# Nanobody mutations at the interface with an AbrB/MazE/SpoVT family protein

The starting design is a 124-residue nanobody whose three CDRs and part of its framework lie against an AbrB/MazE/SpoVT family DNA-binding domain-containing protein from Acetobacteraceae. Every structure and change in binding described here is computed, and none is measured.

Target sequence: MAHNYAKPLTEQVRIERVLSRIPQDWGIRVERVPSQGWKAYLHPPEYDEQEGMFFETLAEALEDIWRKMRR

Starting nanobody: EVQLVESGGGLVQPGGSLRLSCAASGRIPDDGMLGWYRQAPGKGRELVAGISVISGITGYADSVKGRFTISRDNAKNTLYLQMNSLRPEDTAVYYCAFFDLSVPPGSGEKSEYWGQGTLVTVSS

A model of the two together, with the target as the first chain:
């Protein structure tokens, strides 16, 4: 996919962007609970797994856990 | 540069309500998350509620779900936290924050913006 296009901020674009920013040696998992929505977790090597909040959509759950990143 | 200013904190009895406001100066980019955090005496700062700028979808910490409501008035460039059924354990300094998701990791560009905080005390 070419980077010379400005993509709209659709849910798919937002998900792809978060996943592309996460280092390949980090653990990622997501949880879906029908009554609560989505929650994401990130696990940097040699550090404790980080837990996000529940959001109605996967995009928001992934962005939520990403905002906790330190870089 | 985004600047955030909280207001609406105060002293309230258990079971009471308060509405916090966070006025933003400057444009809030669509590509980010706004949130309310709180810090109780002797504790770390914790996320209480978040809202996606582009979608308006909200999330809450388990401890406040059902009692607190985050909302935004785009025309006034203001974020709100409606706090109902307040408890003594809700006593904290409450902070408004914006996280700019458009900033790539490692760029060195500022991606976090915080207000000064507003004190909420829940006591009989």
């Amino acid at each position: 996919m070419a980077h010379n296009y400005a993509k709209p901020l659709t849910e798919q674009v937002r998900i792809e962007r978060v996943l592309s920013r996460i280092p390949q040696d980090w653990g990622i998992r997501v949880e879906r609970v029908p009554s609560q929505g989505w929650k994401a977790y990130l696990h940097p090597p040699e550090y404790d797994e980080q837990e996000g909040m529940f959001f109605e959509t996967l995009a928001e759950a992934l962005e939520d856990i990403w905002r906790k990143m330190r870089r | 540069e985004v600047q955030l200013v909280e207001s609406g904190g105060g002293l309230v009895q258990p079971g009471g309500s308060l509405r916090l406001s966070c006025a933003a100066s400057g444009r809030i980019p669509d590509d980010g998350m706004l949130g309310w955090y709180r810090q109780a005496p002797g504790k770390g700062r914790e996320l209480v509620a978040g809202i996606s700028v582009i979608s308006g979808i909200t999330g809450y910490a388990d401890s406040v779900k059902g009692r607190f409501t985050i909302s935004r008035d785009n025309a006034k460039n203001t974020l709100y936290l409606q706090m109902n059924s307040l408890r003594p354990e809700d006593t904290a300094v409450y902070y408004c924050a914006f996280f700019d998701l458009s900033v790539p990791p490692g760029s060195g560009e500022k991606s976090e913006y915080w207000g000064q905080g507003t004190l909420v005390t829940v006591s009989s």

Residues are numbered sequentially along each chain, without an antibody numbering scheme. The nanobody's CDR1 reaches the target's Leu9, Arg17, Phe55, Glu63 and Asp64, while CDR2 gathers around the target's Glu60. CDR3 spans the target's helical residues Arg21, Glu63, Trp66 and Arg67, and framework residues Tyr37 and Leu47 also meet Arg67.

## 1. V103E

The V103E mutant comes out behind the starting design in the prediction. Val103 in CDR3 only grazes the target's Arg21, and glutamate grazes both Arg21 and Arg70. The charges are complementary but no salt bridge forms, and these marginal contacts do not explain the loss.

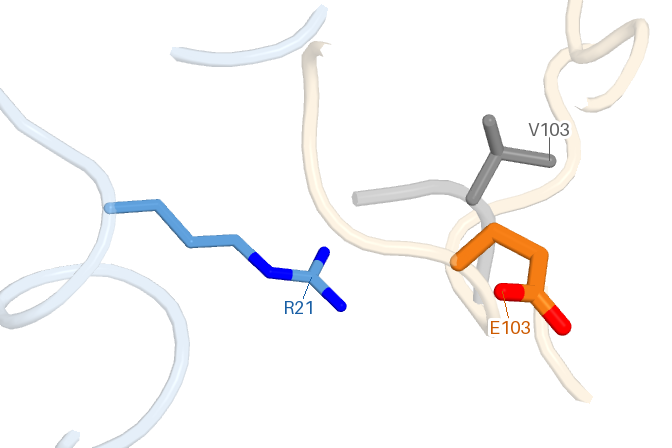
V103E beside the target's Arg21, with the old side chain in gray, the new one in orange and target residues in blue. These views use one predicted model apiece and draw its polar contacts as dashes; some don't hold up in repeat predictions, and the text doesn't count them.

## 2. D31A

With D31A, computed binding goes down sharply. Asp31 in CDR1 forms a salt bridge with the target's Arg17 and rests against Leu9, although it also lies near the like-charged Glu63. The alanine mutant cannot be placed reliably on the target, suggesting that the salt bridge outweighs any repulsion.

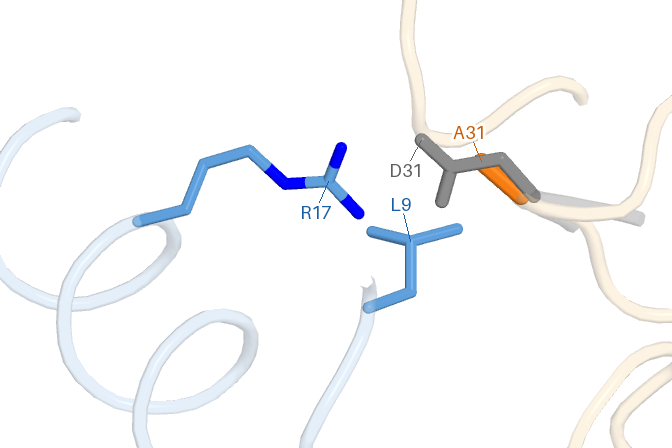
D31A overlaid on the earlier design's pose, with the target's Leu9 and Arg17.

## 3. S55D

S55D is predicted to diminish binding greatly. Ser55 in CDR2 hydrogen-bonds to the target's Glu60, whereas the mutant has no dependable binding mode. Aspartate probably fails here because it replaces a hydrogen-bond donor with a negative charge facing another carboxylate.

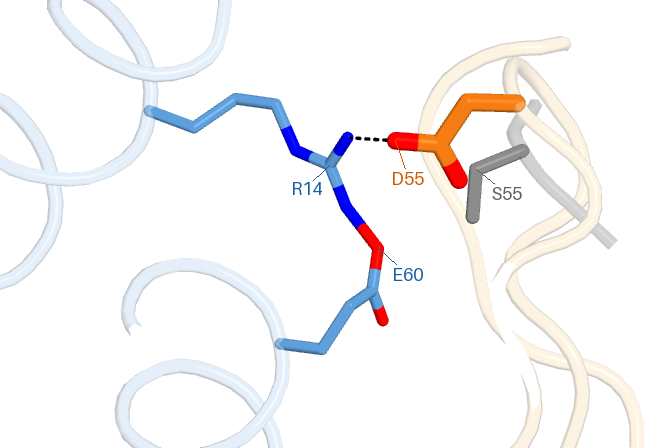
S55D with the target's Arg14 and Glu60.

## 4. D30S/E112D

The D30S/E112D mutant comes out ahead in the prediction. Position 30 in CDR1 makes no lasting contact as either residue. In CDR3, Glu112 also lacks a regular partner, but the shorter Asp112 forms a salt bridge with the target's Arg71. The binder's Asp31 no longer sits close to the target's Glu63. Both electrostatic changes could help, though neither mutation is tested alone. The pair is carried forward in the best design so far.

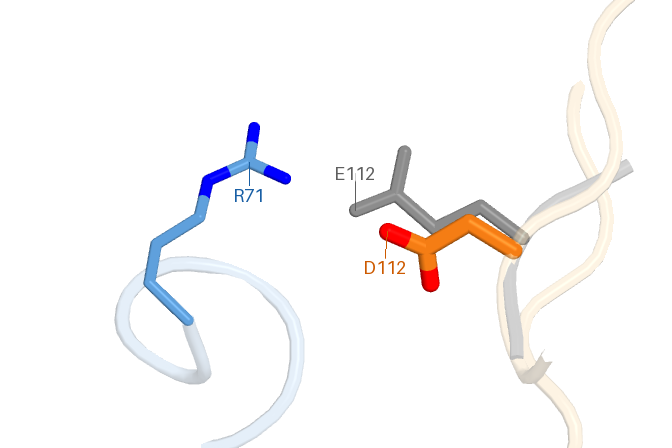
E112D with the target's Arg71.

## 5. P105F

Computed binding falls steeply with P105F. Pro105 in CDR3 lies against the target's Arg21 and Trp66, while phenylalanine meets Pro23, Trp26 and Met69 instead. The binder's Tyr37 and Leu101 gain contacts, but its Met33, Ile57 and Phe99 lose their hold on the target's Arg67, Phe55 and Trp66, respectively. Exchanging a compact, rigid residue for a large ring appears to unsettle the wider interface.

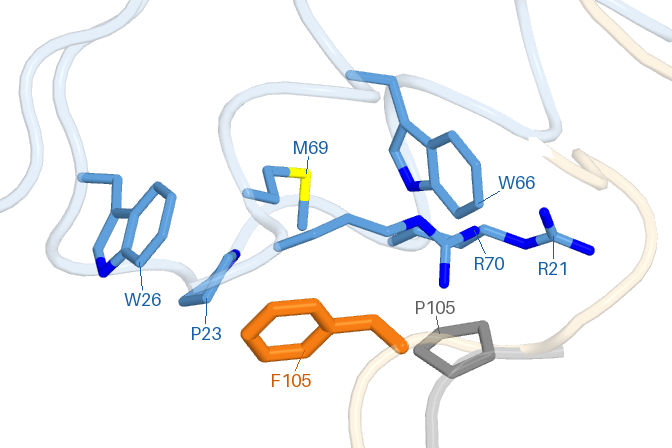
P105F among the target's Arg21, Pro23, Trp26, Trp66, Met69 and Arg70.

## 6. I57N

I57N is predicted to boost binding. Ile57 in CDR2 leans on the target's Phe55, Thr57 and Glu60, whereas asparagine hydrogen-bonds to both Glu56 and Glu60. A neutral amide that donates hydrogen bonds plausibly suits this acidic patch better than a hydrocarbon. Elsewhere, the binder's Ile54 gains contact with the target's Arg14, while its Ser52 loses a hydrogen bond to Glu60 and its Pro105 leaves Trp66. Asn57 joins the best design so far.

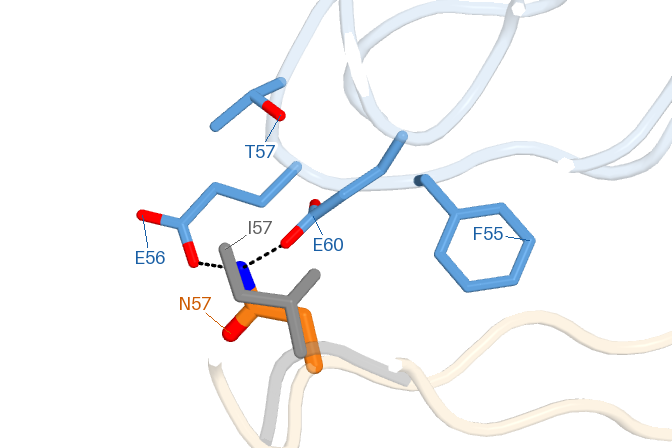
I57N with the target's Phe55, Glu56, Thr57 and Glu60.

## 7. P105F

Introduced into the design carrying Asn57, P105F comes out far behind in the prediction. Proline here touches the target's Arg21, and phenylalanine trades that contact for Trp66. The ring finds different partners than in mutant 5, yet both mutants give up Arg21, so that contact or proline's restraint on the loop may be what matters.

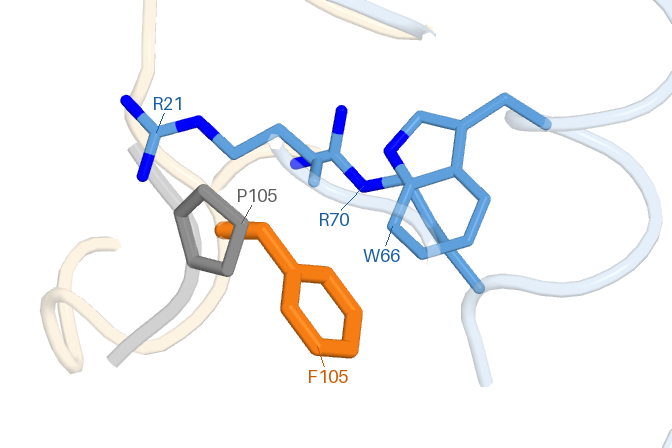
P105F with the target's Arg21, Trp66 and Arg70.

## 8. D31R/F99S

D31R/F99S sends computed binding far down, and the model cannot settle on a complex. Arginine at binder position 31 would face the target's Arg17 with a like charge in place of a salt bridge. Serine in CDR3 removes the Phe99 ring that lies across the target's Trp66, Arg67 and Arg70. Either could be costly, and their effects cannot be separated.

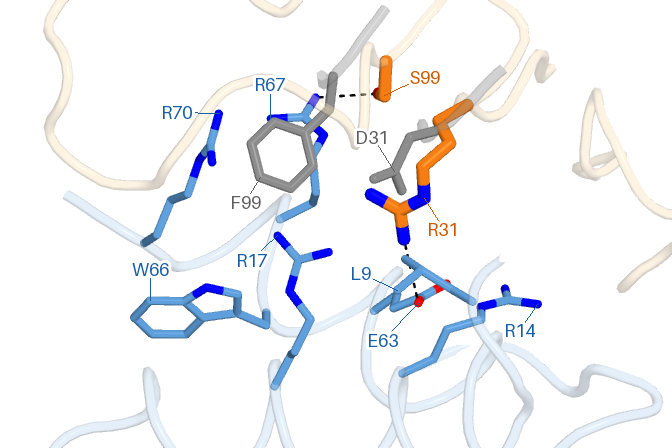
D31R/F99S with the target's Leu9, Arg14, Arg17, Glu63, Trp66, Arg67 and Arg70.

## 9. G59P

A large drop in predicted binding follows G59P. Gly59 in CDR2 only skims the target's loop residues Met53, Phe54 and Phe55, yet the mutant's placement is uncertain. Proline adds bulk and restricts the backbone, either of which might prevent that close approach.

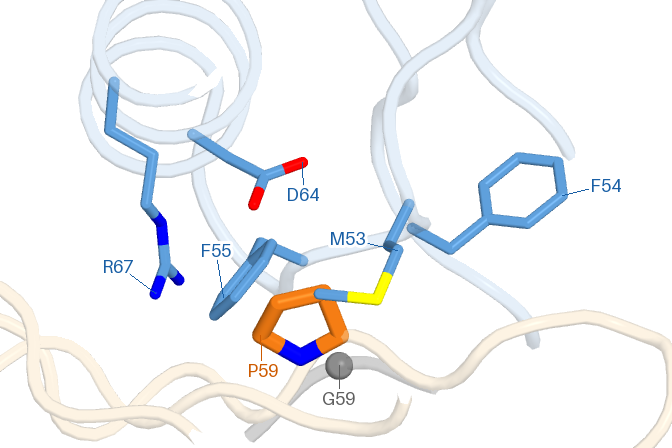
G59P superimposed on the earlier pose, near the target's Met53, Phe54 and Phe55.

## 10. I54L

I54L leaves computed binding essentially unchanged. Both side chains at this CDR2 position rest against the target's Arg14, so the branching seems to matter little. The best design so far keeps Ile54.

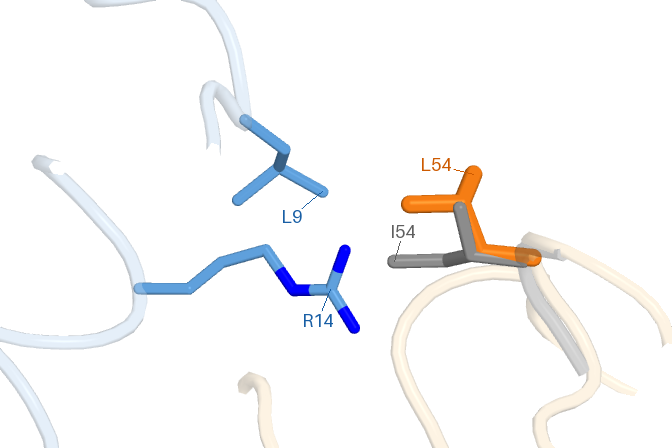
I54L with the target's Leu9 and Arg14.

## 11. S52T/G59S

The S52T/G59S mutant falls well behind in the prediction and has no reliable docked arrangement. In CDR2, threonine adds a methyl group where Ser52 touches the target's Glu60, and serine adds a side chain beside the target's Met53–Phe55 loop. Crowding at either site is possible, but the pair does not distinguish them.

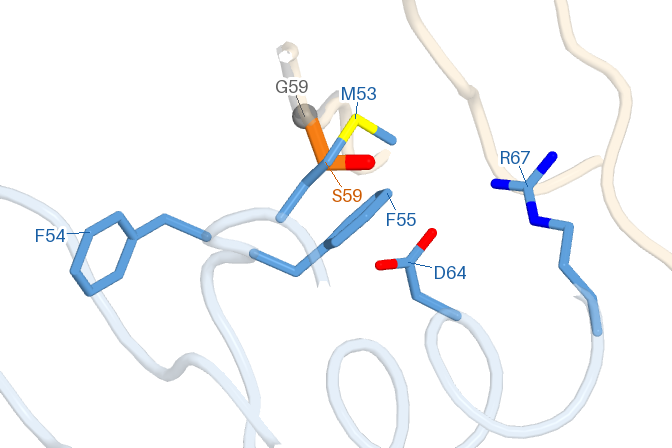
G59S overlaid on the earlier pose, near the target's Met53, Phe54 and Phe55.

## 12. G59N

G59N is predicted to diminish binding severely. The light contact of Gly59 with the target's Met53–Phe55 loop gives way to a poorly defined complex. Since asparagine is far less constrained than proline, a shortage of room or a need for glycine's backbone freedom would account for both single mutants.

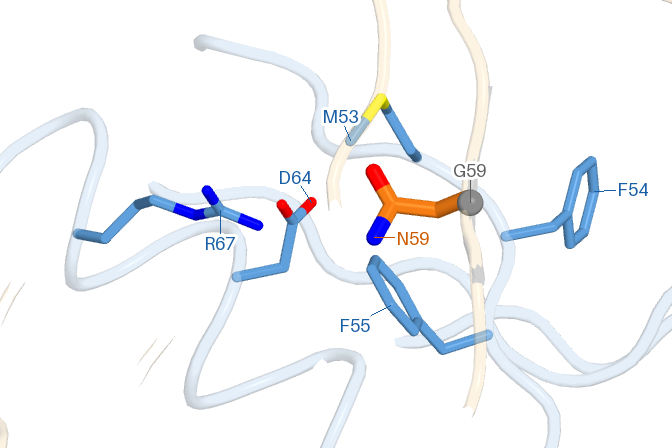
G59N placed on the earlier pose, near the target's Met53, Phe54 and Phe55.

## 13. T58A

The T58A mutant comes out about level with the best design so far in the prediction and is not retained. Threonine and alanine both just brush the target's Phe54 and Phe55, suggesting that this CDR2 side chain contributes little.

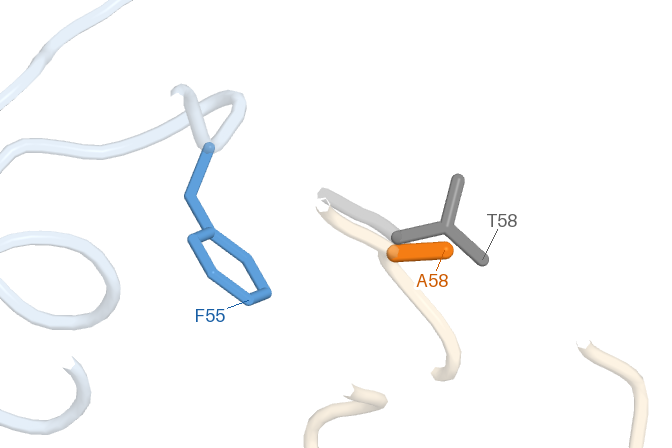
T58A with the target's Phe55.

## 14. G59I/F99L

Computed binding goes down heavily with G59I/F99L, and no trustworthy pose emerges. Isoleucine puts a branched side chain beside the target's Met53–Phe55 loop, while leucine replaces the aromatic surface against the target's Trp66, Arg67 and Arg70. Other changes at binder position 59 are costly on their own, so this result says little about Leu99.

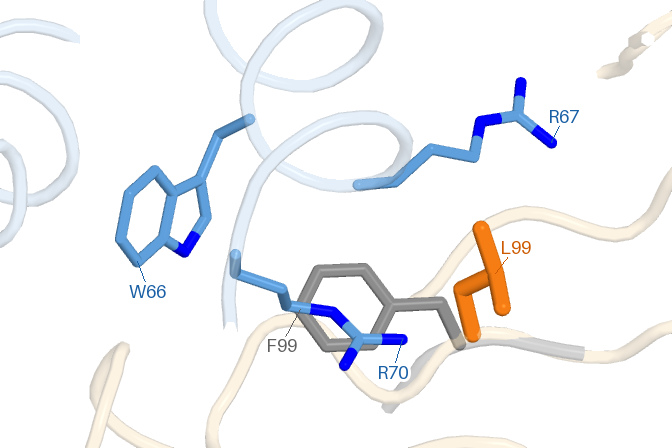
F99L superimposed on the earlier pose, with the target's Trp66, Arg67 and Arg70.

## 15. D112Y

With D112Y, computed binding goes up. Asp112 in CDR3 by this stage pairs with the target's Arg70. Tyrosine gives up that salt bridge but lies against Arg67, Arg70 and Arg71 and hydrogen-bonds to the Arg67 backbone. Aromatic rings sit well against arginine side chains, and this broader contact probably outweighs one ion pair. The binder's Tyr37 also gains the target's Arg71, and its Pro105 regains Trp66. This mutant becomes the best design so far.

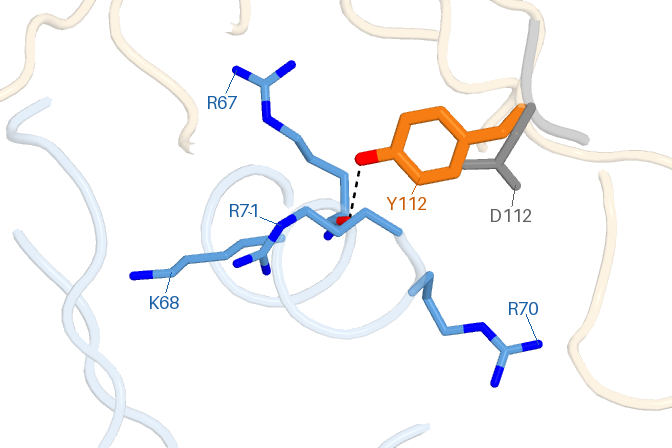
D112Y with the target's Arg67, Lys68, Arg70 and Arg71.

## 16. G50W

G50W comes out far behind in the prediction. Gly50 in CDR2 lies just within reach of the target's Met53, Phe55 and Arg67, and the tryptophan mutant cannot be docked with confidence. The indole is probably too large for the space between the chains.

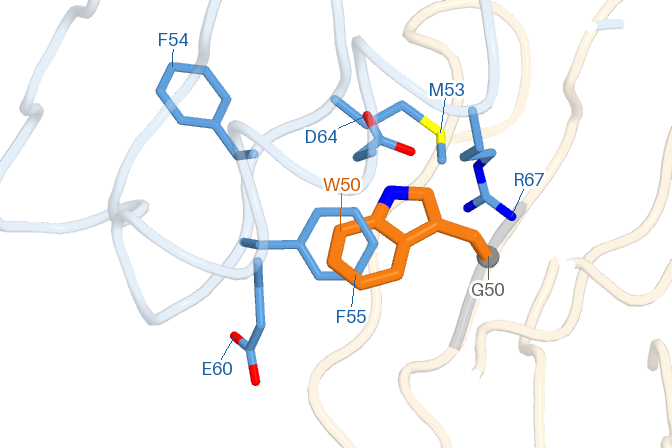
G50W overlaid on the earlier pose, near the target's Met53, Phe55 and Arg67.

## 17. M33I/S52R

M33I/S52R is predicted to diminish binding markedly, leaving the complex ill defined. Met33 in CDR1 reaches the target's Phe55, Glu63, Asp64 and Arg67, a span that the shorter, branched isoleucine may not cover. Arginine at binder position 52 complements the target's Glu60 in charge but is much larger than serine. Neither mutation can be singled out.

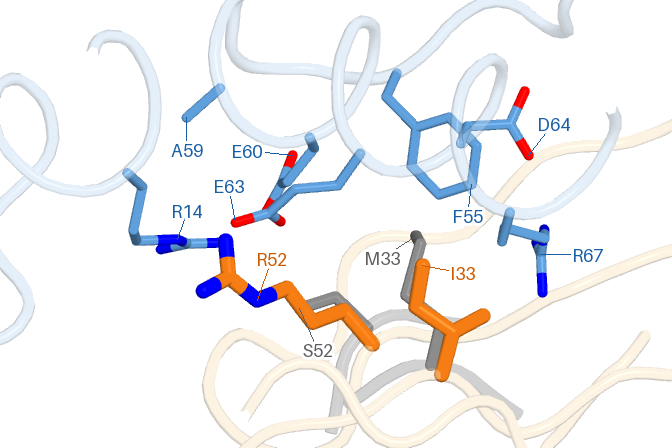
M33I/S52R placed on the earlier pose, with the target's Phe55, Glu60, Glu63, Asp64 and Arg67.

## 18. S52N/S102Q

Computed binding goes down with S52N/S102Q. Asn52 keeps serine's contact with the target's Glu60, and Gln102 in CDR3 remains at the fringe of the target's Arg17 and Arg21. The losses occur elsewhere, as the binder's Asp31 leaves the target's Leu9 and its Ile54 leaves Arg14. One or both larger side chains may shift the loops.

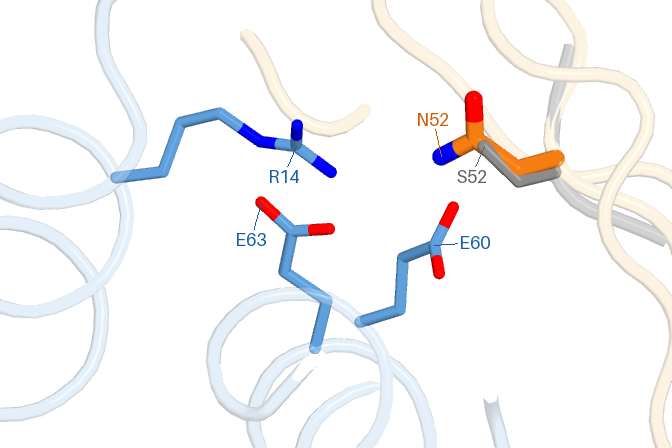
S52N with the target's Arg14, Glu60 and Glu63.

## The final design

Mutant 15 is the best overall. It carries D30S, I57N and E112Y, the last reached through aspartate, and comes out far ahead of the starting design in the prediction, with a confidently modelled interface.

Final nanobody: EVQLVESGGGLVQPGGSLRLSCAASGRIPSDGMLGWYRQAPGKGRELVAGISVISGNTGYADSVKGRFTISRDNAKNTLYLQMNSLRPEDTAVYYCAFFDLSVPPGSGEKSYYWGQGTLVTVSS

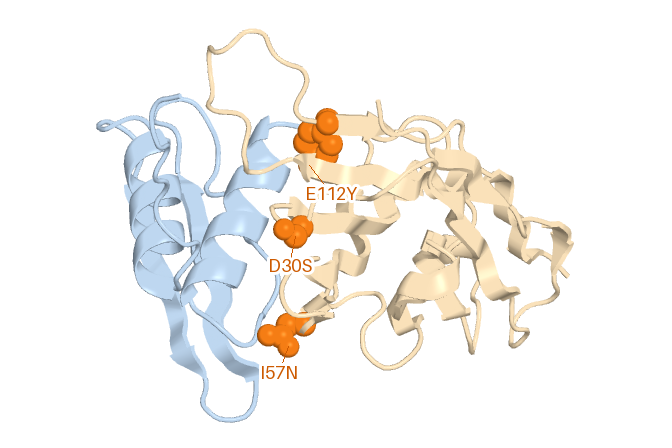
The final complex, with the target in pale blue, the binder in pale orange and side chains that differ from the start as orange spheres.

## What the predictions favor against this target

The predictions favor matching each patch of the target separately. Its Trp66, Arg67, Arg70 and Arg71 take aromatic side chains, with tyrosine preferred to aspartate at binder position 112. The binder's Phe99 and Met33 also make broad contacts in and beside this patch, although neither is tested alone. The target's acidic Glu56 and Glu60 suit neutral hydrogen-bond donors, supplied by the binder's Asn57 and Ser55. The target's Arg17 calls for an acidic partner, Asp31, and its Arg21 is well served by the binder's compact Pro105.

The predictions argue against removing the charge at binder position 31, placing an acid at 55, or putting a large ring at 50 or 105. Glycine is preferred at 59, and serine remains the safest choice at 52, though every alternative there comes with a second mutation. Binder positions 54 and 58 tolerate modest changes, but light contact is no guarantee of spare room, and an acid merely near arginines, as at 103, need not help.